A glutamate on one helix of the target, a DUF2789 domain-containing protein from Pseudomonadota, meets three residues of the starting nanobody at once: an arginine, a proline and a tyrosine. The structures here, and the effect of every change, are inferred from computed predictions rather than measured.

Target: MMIDGERNINMLFEQMGMDSDDASIEAFIQNHQLPQSVELSDAPFWSDSQRKFLKDEYHADAGWIEIIDELNTLLHKDAMDAQKLTK

Starting nanobody: EVQLVESGGGLVKPGGSLRLSCAASGRTFSSRVMAWFRQAPGKEREFVSAISSDGSTEYADSVKGRFTISRDNAKNSLYLQMNSLRAEDTAVYYCAAGPPGLSSPGESSFVYWGQGTLVTVSS

Folding the sequences together gives this model.
Amino acid sequence: MMIDGERNINMLFEQMGMDSDDASIEAFIQNHQLPQSVELSDAPFWSDSQRKFLKDEYHADAGWIEIIDELNTLLHKDAMDAQKLTK
Amino acid sequence: EVQLVESGGGLVKPGGSLRLSCAASGRTFSSRVMAWFRQAPGKEREFVSAISSDGSTEYADSVKGRFTISRDNAKNSLYLQMNSLRAEDTAVYYCAAGPPGLSSPGESSFVYWGQGTLVTVSS
């Protein structure tokens, strides 16, 4: 349950085969912002295996759902901020 | 989704003290970097202090030695003890949360914000 530690964004990146240090993750988030109309799993920059992981783990166990939701929020931050200004 | 609600703002005289609280929702509070920012009228929002999930703290130079950030993971709460207050500390103070992980996130990685609590330091 939670004896082995809680999952976080760094672990998600590692699981998806991406550089998982803080600086790499910050750069990824800044450089891969999505428009409001593009869902996380539909983004063009995922490999086929990464896209499958995101879809499968989101539907399977709650273990990654919350972290995948966090990544989705992070990749839509610019769109969210723009919406607040032009609503 | 994380909701953040600040409280404890008010009017205080220079040299006085005030303690801000931030109540957070959600199960992942303990794994997030939590921070305080402030925005004075007509100015850009500025960093005040942050506390990492391991308890490491960071402070803006302007508040070092006067402000103390702390967290209570059992209560999902963040605190800012403000001592030796000055007129230039007058601002709306915001609680912000980073994602689970990222022990030193940049400001752009704080996506959850409270509505703010006003602190006025005036004689």

Numbering runs sequentially along each chain, with no antibody scheme. The glutamate is Glu70, part of a largely helical, acidic surface. It forms a salt bridge with Arg32 in the binder's CDR1 and lies against Pro100 and Tyr112 in CDR3, the loop that supplies most of the interface.

## Mutant 1: G106N

For G106N, the model expects binding to rise. Gly106 in CDR3 makes a backbone hydrogen bond to the target's Glu26. Asparagine keeps that bond and also rests against the glutamate, which probably accounts for the gain. This mutant becomes the running best.

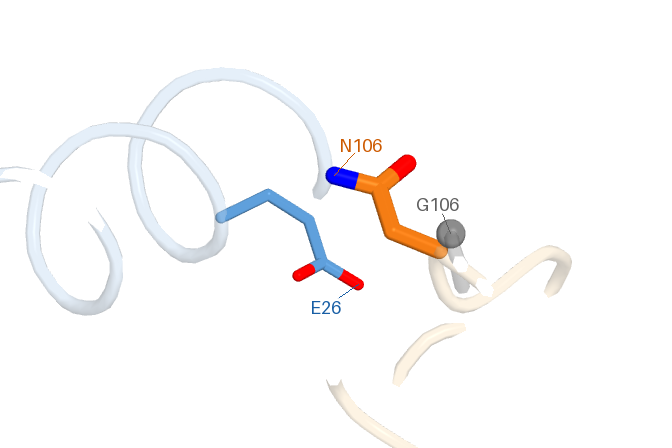
G106N beside target Glu26, with the old residue in gray, the new in orange and the target in blue. Only one of the repeated predictions is pictured each time, with dashes for its possible hydrogen bonds; the text goes by what most predictions agree on, which may be fewer bonds.

## Mutant 2: T28Y/P99S

The predicted verdict on T28Y/P99S is a severely impaired binder. Thr28 in CDR1 hydrogen-bonds to the target's Glu66, and Pro99 in CDR3 leans on its Leu74. The mutant cannot be placed reliably on the target, and the two changes cannot be judged separately. Neither is kept.

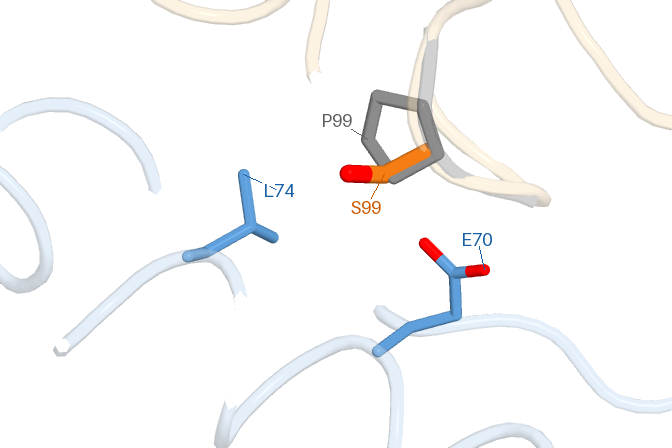
P99S laid onto the earlier pose, near target Glu70 and Leu74.

## Mutant 3: P105H

Computationally, the binder carrying P105H compares very unfavorably with the running best. Pro105 in CDR3 only grazes the target's Glu26, yet histidine leaves no trustworthy pose and is dropped. The contacts do not explain this; perhaps the proline ring holds the loop in shape.

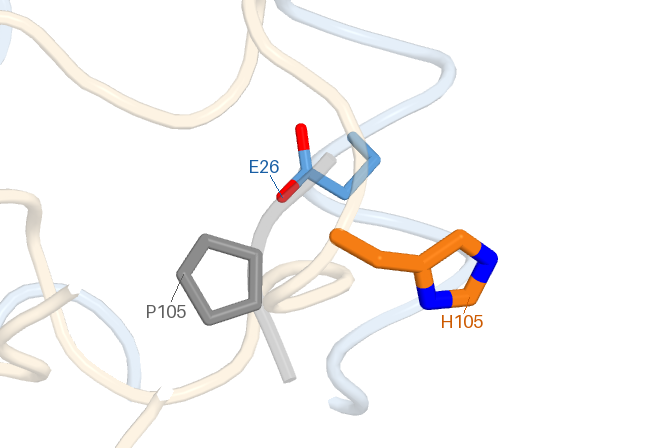
P105H laid onto the earlier pose, near target Glu26.

## Mutant 4: Y112N

Next is Y112N, predicted to be a far looser binder than the running best. Tyr112 in CDR3 lies against the target's Glu70 and hydrogen-bonds to it, whereas the mutant has no well-defined binding mode. Asparagine can form hydrogen bonds too, but presumably lacks the reach and broad face of the ring. Tyrosine stays.

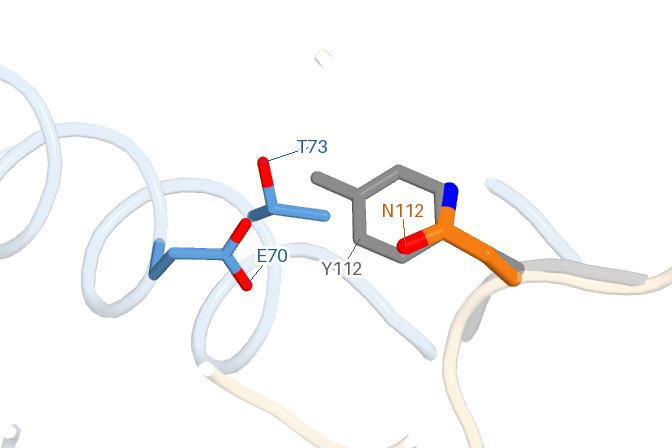
Y112N laid onto the earlier pose, with target Glu70 and Thr73.

## Mutant 5: S104R/P105L

With S104R/P105L, the modelled interaction is badly undermined. Both original CDR3 residues brush the target's Glu26, the serine also its Asp22, and the mutant yields no convincing complex. A second failure without Pro105 fits a role in loop shape, though the arginine could also be responsible. Both changes are discarded.

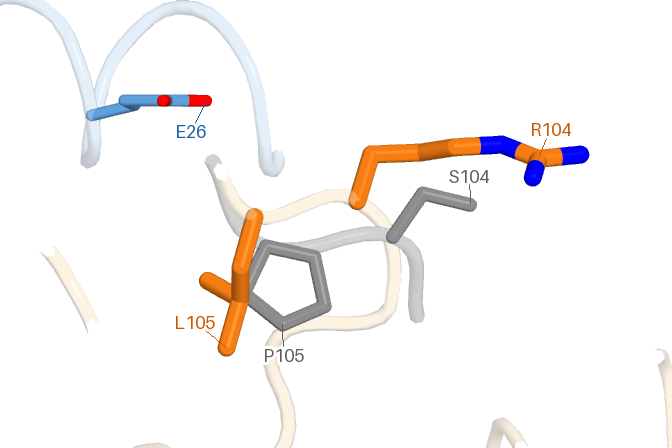
S104R/P105L near target Glu26.

## Mutant 6: N106R

For N106R, the model expects binding to fall. Arginine gives up asparagine's packing and backbone hydrogen bond with the target's Glu26, and merely skims that residue and Gln30. A new salt bridge from binder Arg27 to target Glu66 apparently does not compensate. A positive charge near an acid need not pair with it, and Asn106 stays.

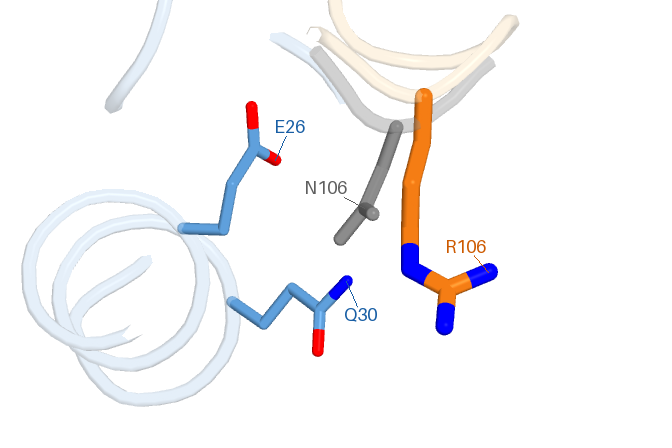
N106R with target Glu26 and Gln30.

## Mutant 7: P99T/V111E

On P99T/V111E, the computed verdict is a greatly impaired binder. In the running best, Pro99 touches the target's Leu74, and Val111, also in CDR3, sits on its Thr73 and Lys77. The mutant finds no dependable pose and is set aside. Both changes make a nonpolar contact polar, and glutamate brings negative charge toward an acidic surface, so either could be at fault.

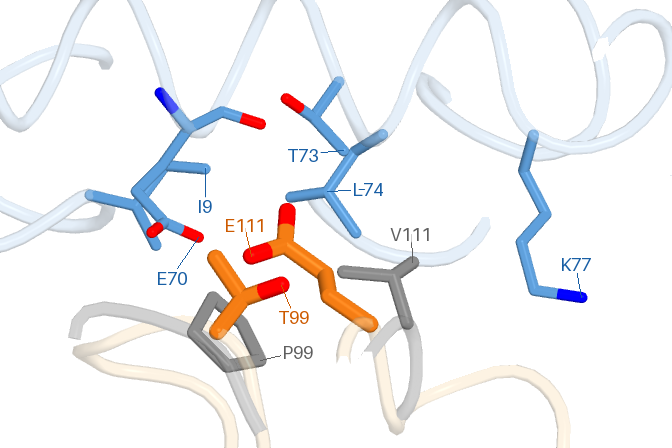
P99T/V111E laid onto the earlier pose, among target Ile9, Glu70, Thr73, Leu74 and Lys77.

## Mutant 8: P100L/S109L

In the calculation, P100L/S109L binds more favorably than the running best. Leu100 retains proline's packing on the target's Asn8 and Ile67 and its main-chain pairing with Ile9. It also reaches Glu66 and makes a backbone hydrogen bond to Glu70, which binder Pro99 now touches.

Further along CDR3, Leu109 trades serine's hydrogen bond to target Glu26 for packing on Glu26 and Ile29, while binder Asn106 loses its hold on Glu26. Better nonpolar coverage plausibly explains the gain, though neither leucine can be credited alone. Both are carried forward.

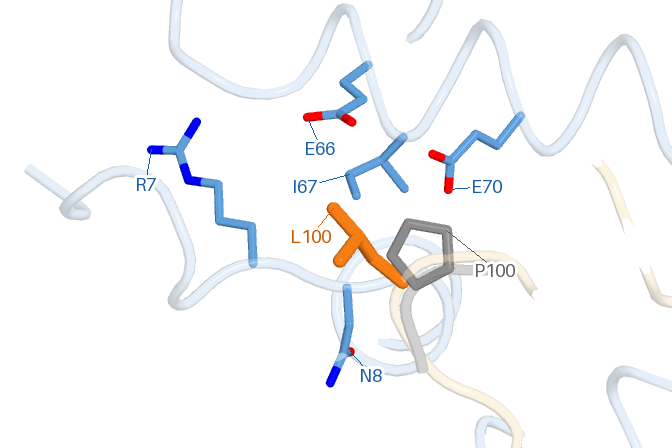
P100L among target Arg7, Asn8, Glu66, Ile67 and Glu70.

## Mutant 9: V111D

The change under test is V111D, and the result is a much looser predicted binder. Val111 now nestles against the target's Glu70, Thr73 and Leu74. Aspartate keeps only the Leu74 packing and puts its charge close to Glu70, while binder Pro99, Leu100 and Leu102 each lose a contact. Repulsion is the likely cause, which would also fit the mutant containing V111E. Valine is retained.

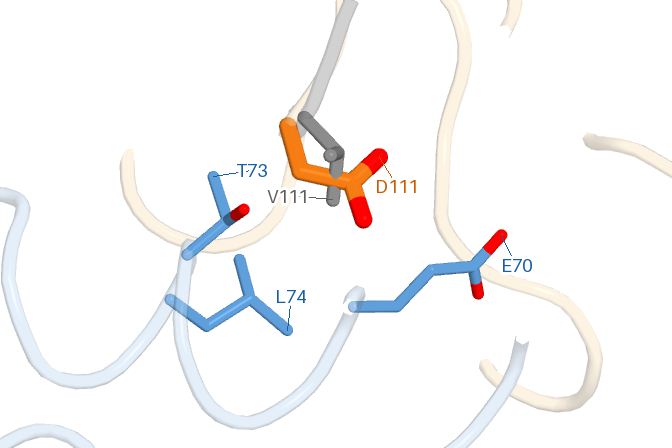
V111D against target Glu70, Thr73 and Leu74.

## Mutant 10: S108R

Owing to S108R, the predicted interaction is reinforced. Ser108 in CDR3 hardly reaches the target's Leu74 and Lys77. Arginine stretches along Lys77 and forms salt bridges with Asp78 and Asp81, so its length and charge seem well matched to two acids a helical turn apart. It joins the running best.

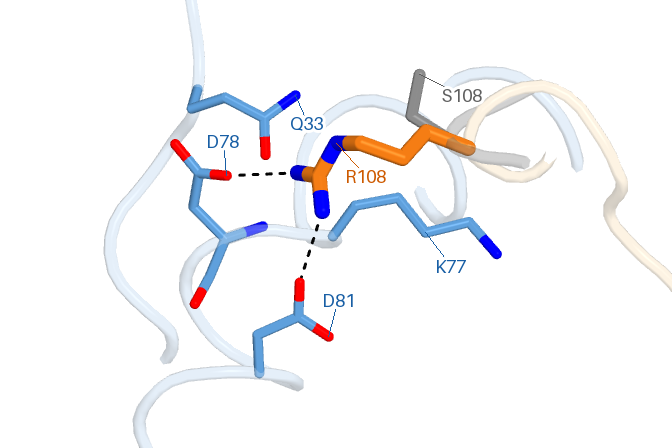
S108R with target Gln33, Lys77, Asp78 and Asp81.

## Mutant 11: L109D

For L109D, the model expects binding to fall sharply. Leucine covers the target's Glu26 and Ile29, but aspartate makes no lasting contact, and the binder shifts position. A short carboxylate is probably ill suited to both the nonpolar isoleucine and the like-charged glutamate. Leu109 stays.

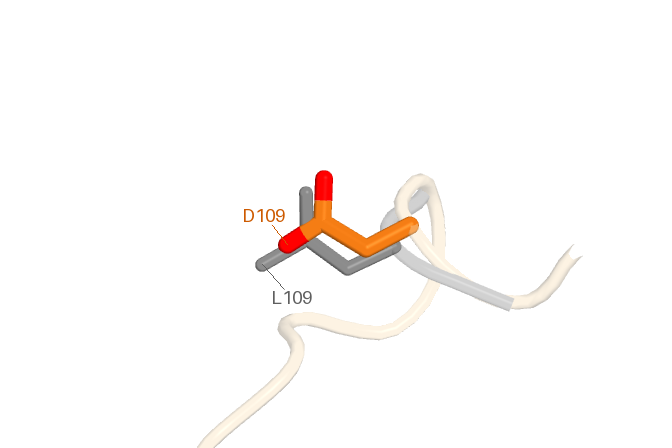
L109D with the old binder laid onto the new pose and no target residue close enough to draw.

## Mutant 12: R32V/S103R

The model's verdict on R32V/S103R is a heavily impaired binder. Arg32 bridges the target's Glu66 and Glu70, while Ser103 in CDR3 scarcely meets its Asp22. Neither replacement holds a steady contact. The pose moves, and although binder Arg27 takes over both glutamates, Leu100 comes away from target Asn8 and Ile9. Losing Arg32 is the natural suspect, but that change is not tested alone. The pair is rejected.

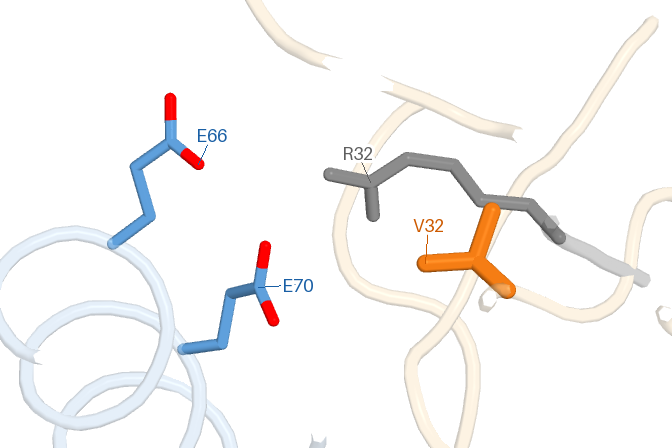
R32V with target Glu66 and Glu70.

## Mutant 13: S103K

Computationally, the binder carrying S103K binds comparably to the running best. Where serine makes only glancing contact with the target's Asp22, lysine forms a backbone hydrogen bond but no salt bridge. Meanwhile binder Arg108 loses its bridge to target Asp81, so the effects may cancel. The position appears to tolerate a long basic side chain, but serine is kept.

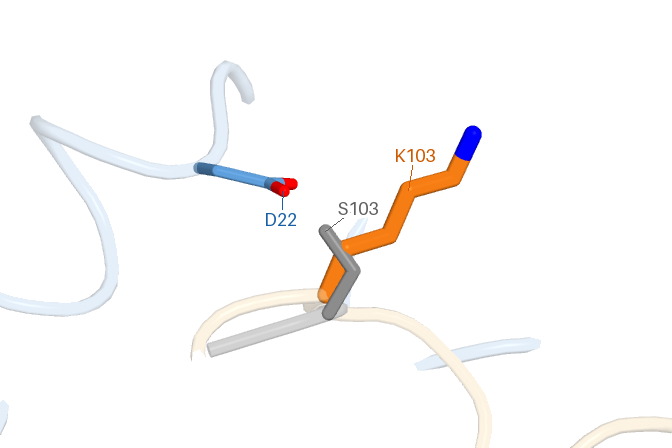
S103K beside target Asp22.

## Mutant 14: R108S/F110Y

Here R108S/F110Y is evaluated, and it is predicted to bind far more loosely. Serine forfeits the salt bridges to the target's Asp78 and Asp81, while Tyr110 in CDR3 keeps phenylalanine's backbone hydrogen bond to its Lys77. Binder Asn106 gains a hydrogen bond to target Glu26, but Leu100 and Leu102 lose contacts. Removing the arginine very likely hurts, and tyrosine may add to the damage. Neither change is taken up.

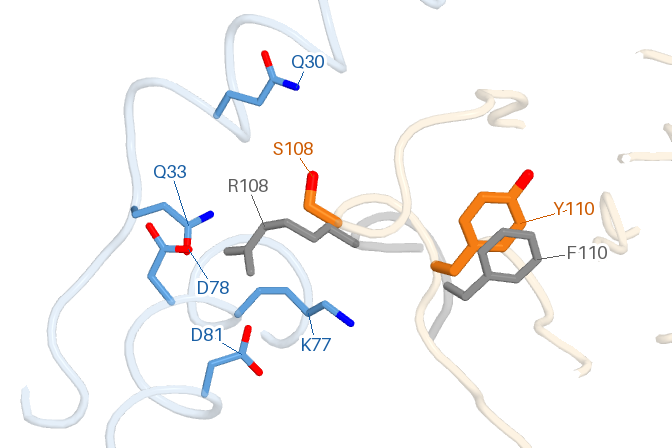
R108S/F110Y with target Gln30, Gln33, Lys77, Asp78 and Asp81.

## Mutant 15: P99V/L109F

With P99V/L109F, the computed strength of the interaction is essentially undisturbed. Val99 keeps proline's contacts with the target's Glu70 and Leu74 and adds Ile9, and Phe109 covers its Glu26 and Ile29 as leucine does. Binder Arg108 picks up target Gln30, but Leu100 sheds some packing and Leu102 a hydrogen bond. Nonpolar replacements seem acceptable here, at least together, though the running best is unchanged.

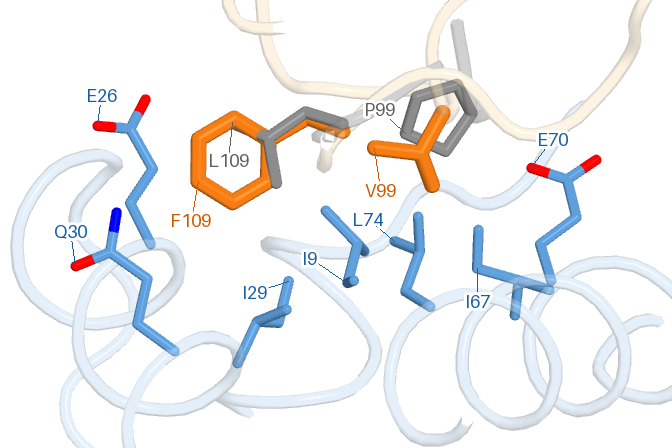
P99V/L109F among target residues including Ile9, Glu26, Ile29, Glu70 and Leu74.

## Mutant 16: P99V/G101H

For P99V/G101H, the model expects a steep fall in binding. Val99 makes the same contacts as in the previous mutant, which points suspicion at the histidine. Gly101 passes lightly over the target's Asn8, Ile9 and Asn10, whereas His101 hydrogen-bonds to Asn10 and, through its backbone, Asp22. Binder Leu100 loses its main-chain pairing with target Ile9 and moves onto Asp22 and Ile25. A bulky side chain probably pushes the loop out of register, and the pair is dropped.

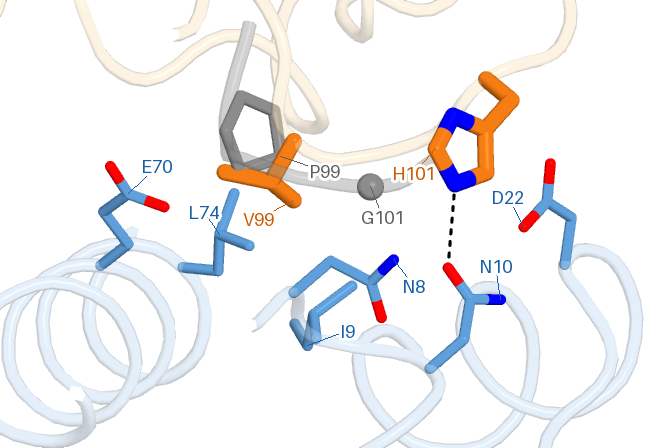
P99V/G101H with target Asn8, Ile9, Asn10, Asp22, Glu70 and Leu74.

## Mutant 17: L100Y

The predicted verdict on L100Y is a strongly impaired binder. Tyrosine preserves the backbone bonds to the target's Ile9 and Glu70 and the packing on Asn8 and Ile67, but not on Glu66. Binder Leu102 also loses its hydrogen bond to target Asn10. These modest losses hardly explain so large a drop, although the rigid ring may fit poorly. Leucine stays.

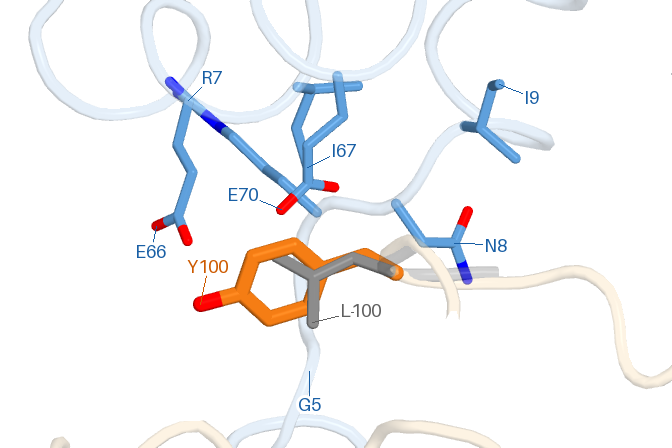
L100Y among target residues including Asn8, Ile9, Glu66, Ile67 and Glu70.

## What this target wants

The best design overall is mutant 10, which carries P100L/G106N/S108R/L109 substitutions in CDR3, the last being S109L, and is predicted to bind far better than the start, with a confidently modelled interface.

Final nanobody: EVQLVESGGGLVKPGGSLRLSCAASGRTFSSRVMAWFRQAPGKEREFVSAISSDGSTEYADSVKGRFTISRDNAKNSLYLQMNSLRAEDTAVYYCAAGPLGLSSPNERLFVYWGQGTLVTVSS

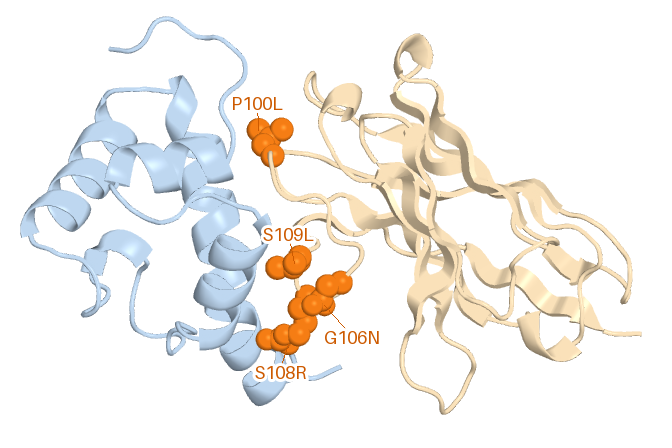
The final complex, with the target in pale blue, the binder in pale orange and the side chains that differ from the start as orange spheres.

The predictions favor a CDR3 that lays nonpolar side chains across the target's helices. Binder Leu100 covers target Asn8, Glu66 and Ile67; Leu102 covers Ile9, Asp22 and Ile25; Leu109 covers Glu26 and Ile29; and Pro99 and Val111 share Glu70 and Leu74. Valine at 99 with phenylalanine at 109 does about as well. Backbone hydrogen bonds tie this loop to the target's Ile9, Asn10, Glu70 and Lys77.

Around that core, the predictions favor arginines that actually reach pairs of target acids, Arg108 to Asp78 and Asp81 and probably Arg32 to Glu66 and Glu70, along with the binder's Tyr112 on Glu70. Asparagine is the best residue tried at binder position 106, although its contact does not persist in the final design.

In the binder, the predictions argue against acids at 109 and 111, tyrosine at 100 and a short polar residue at 112. They also favor leaving Pro105 and probably Gly101 alone: both touch the target only lightly, but may let the loop take the shape its other contacts need.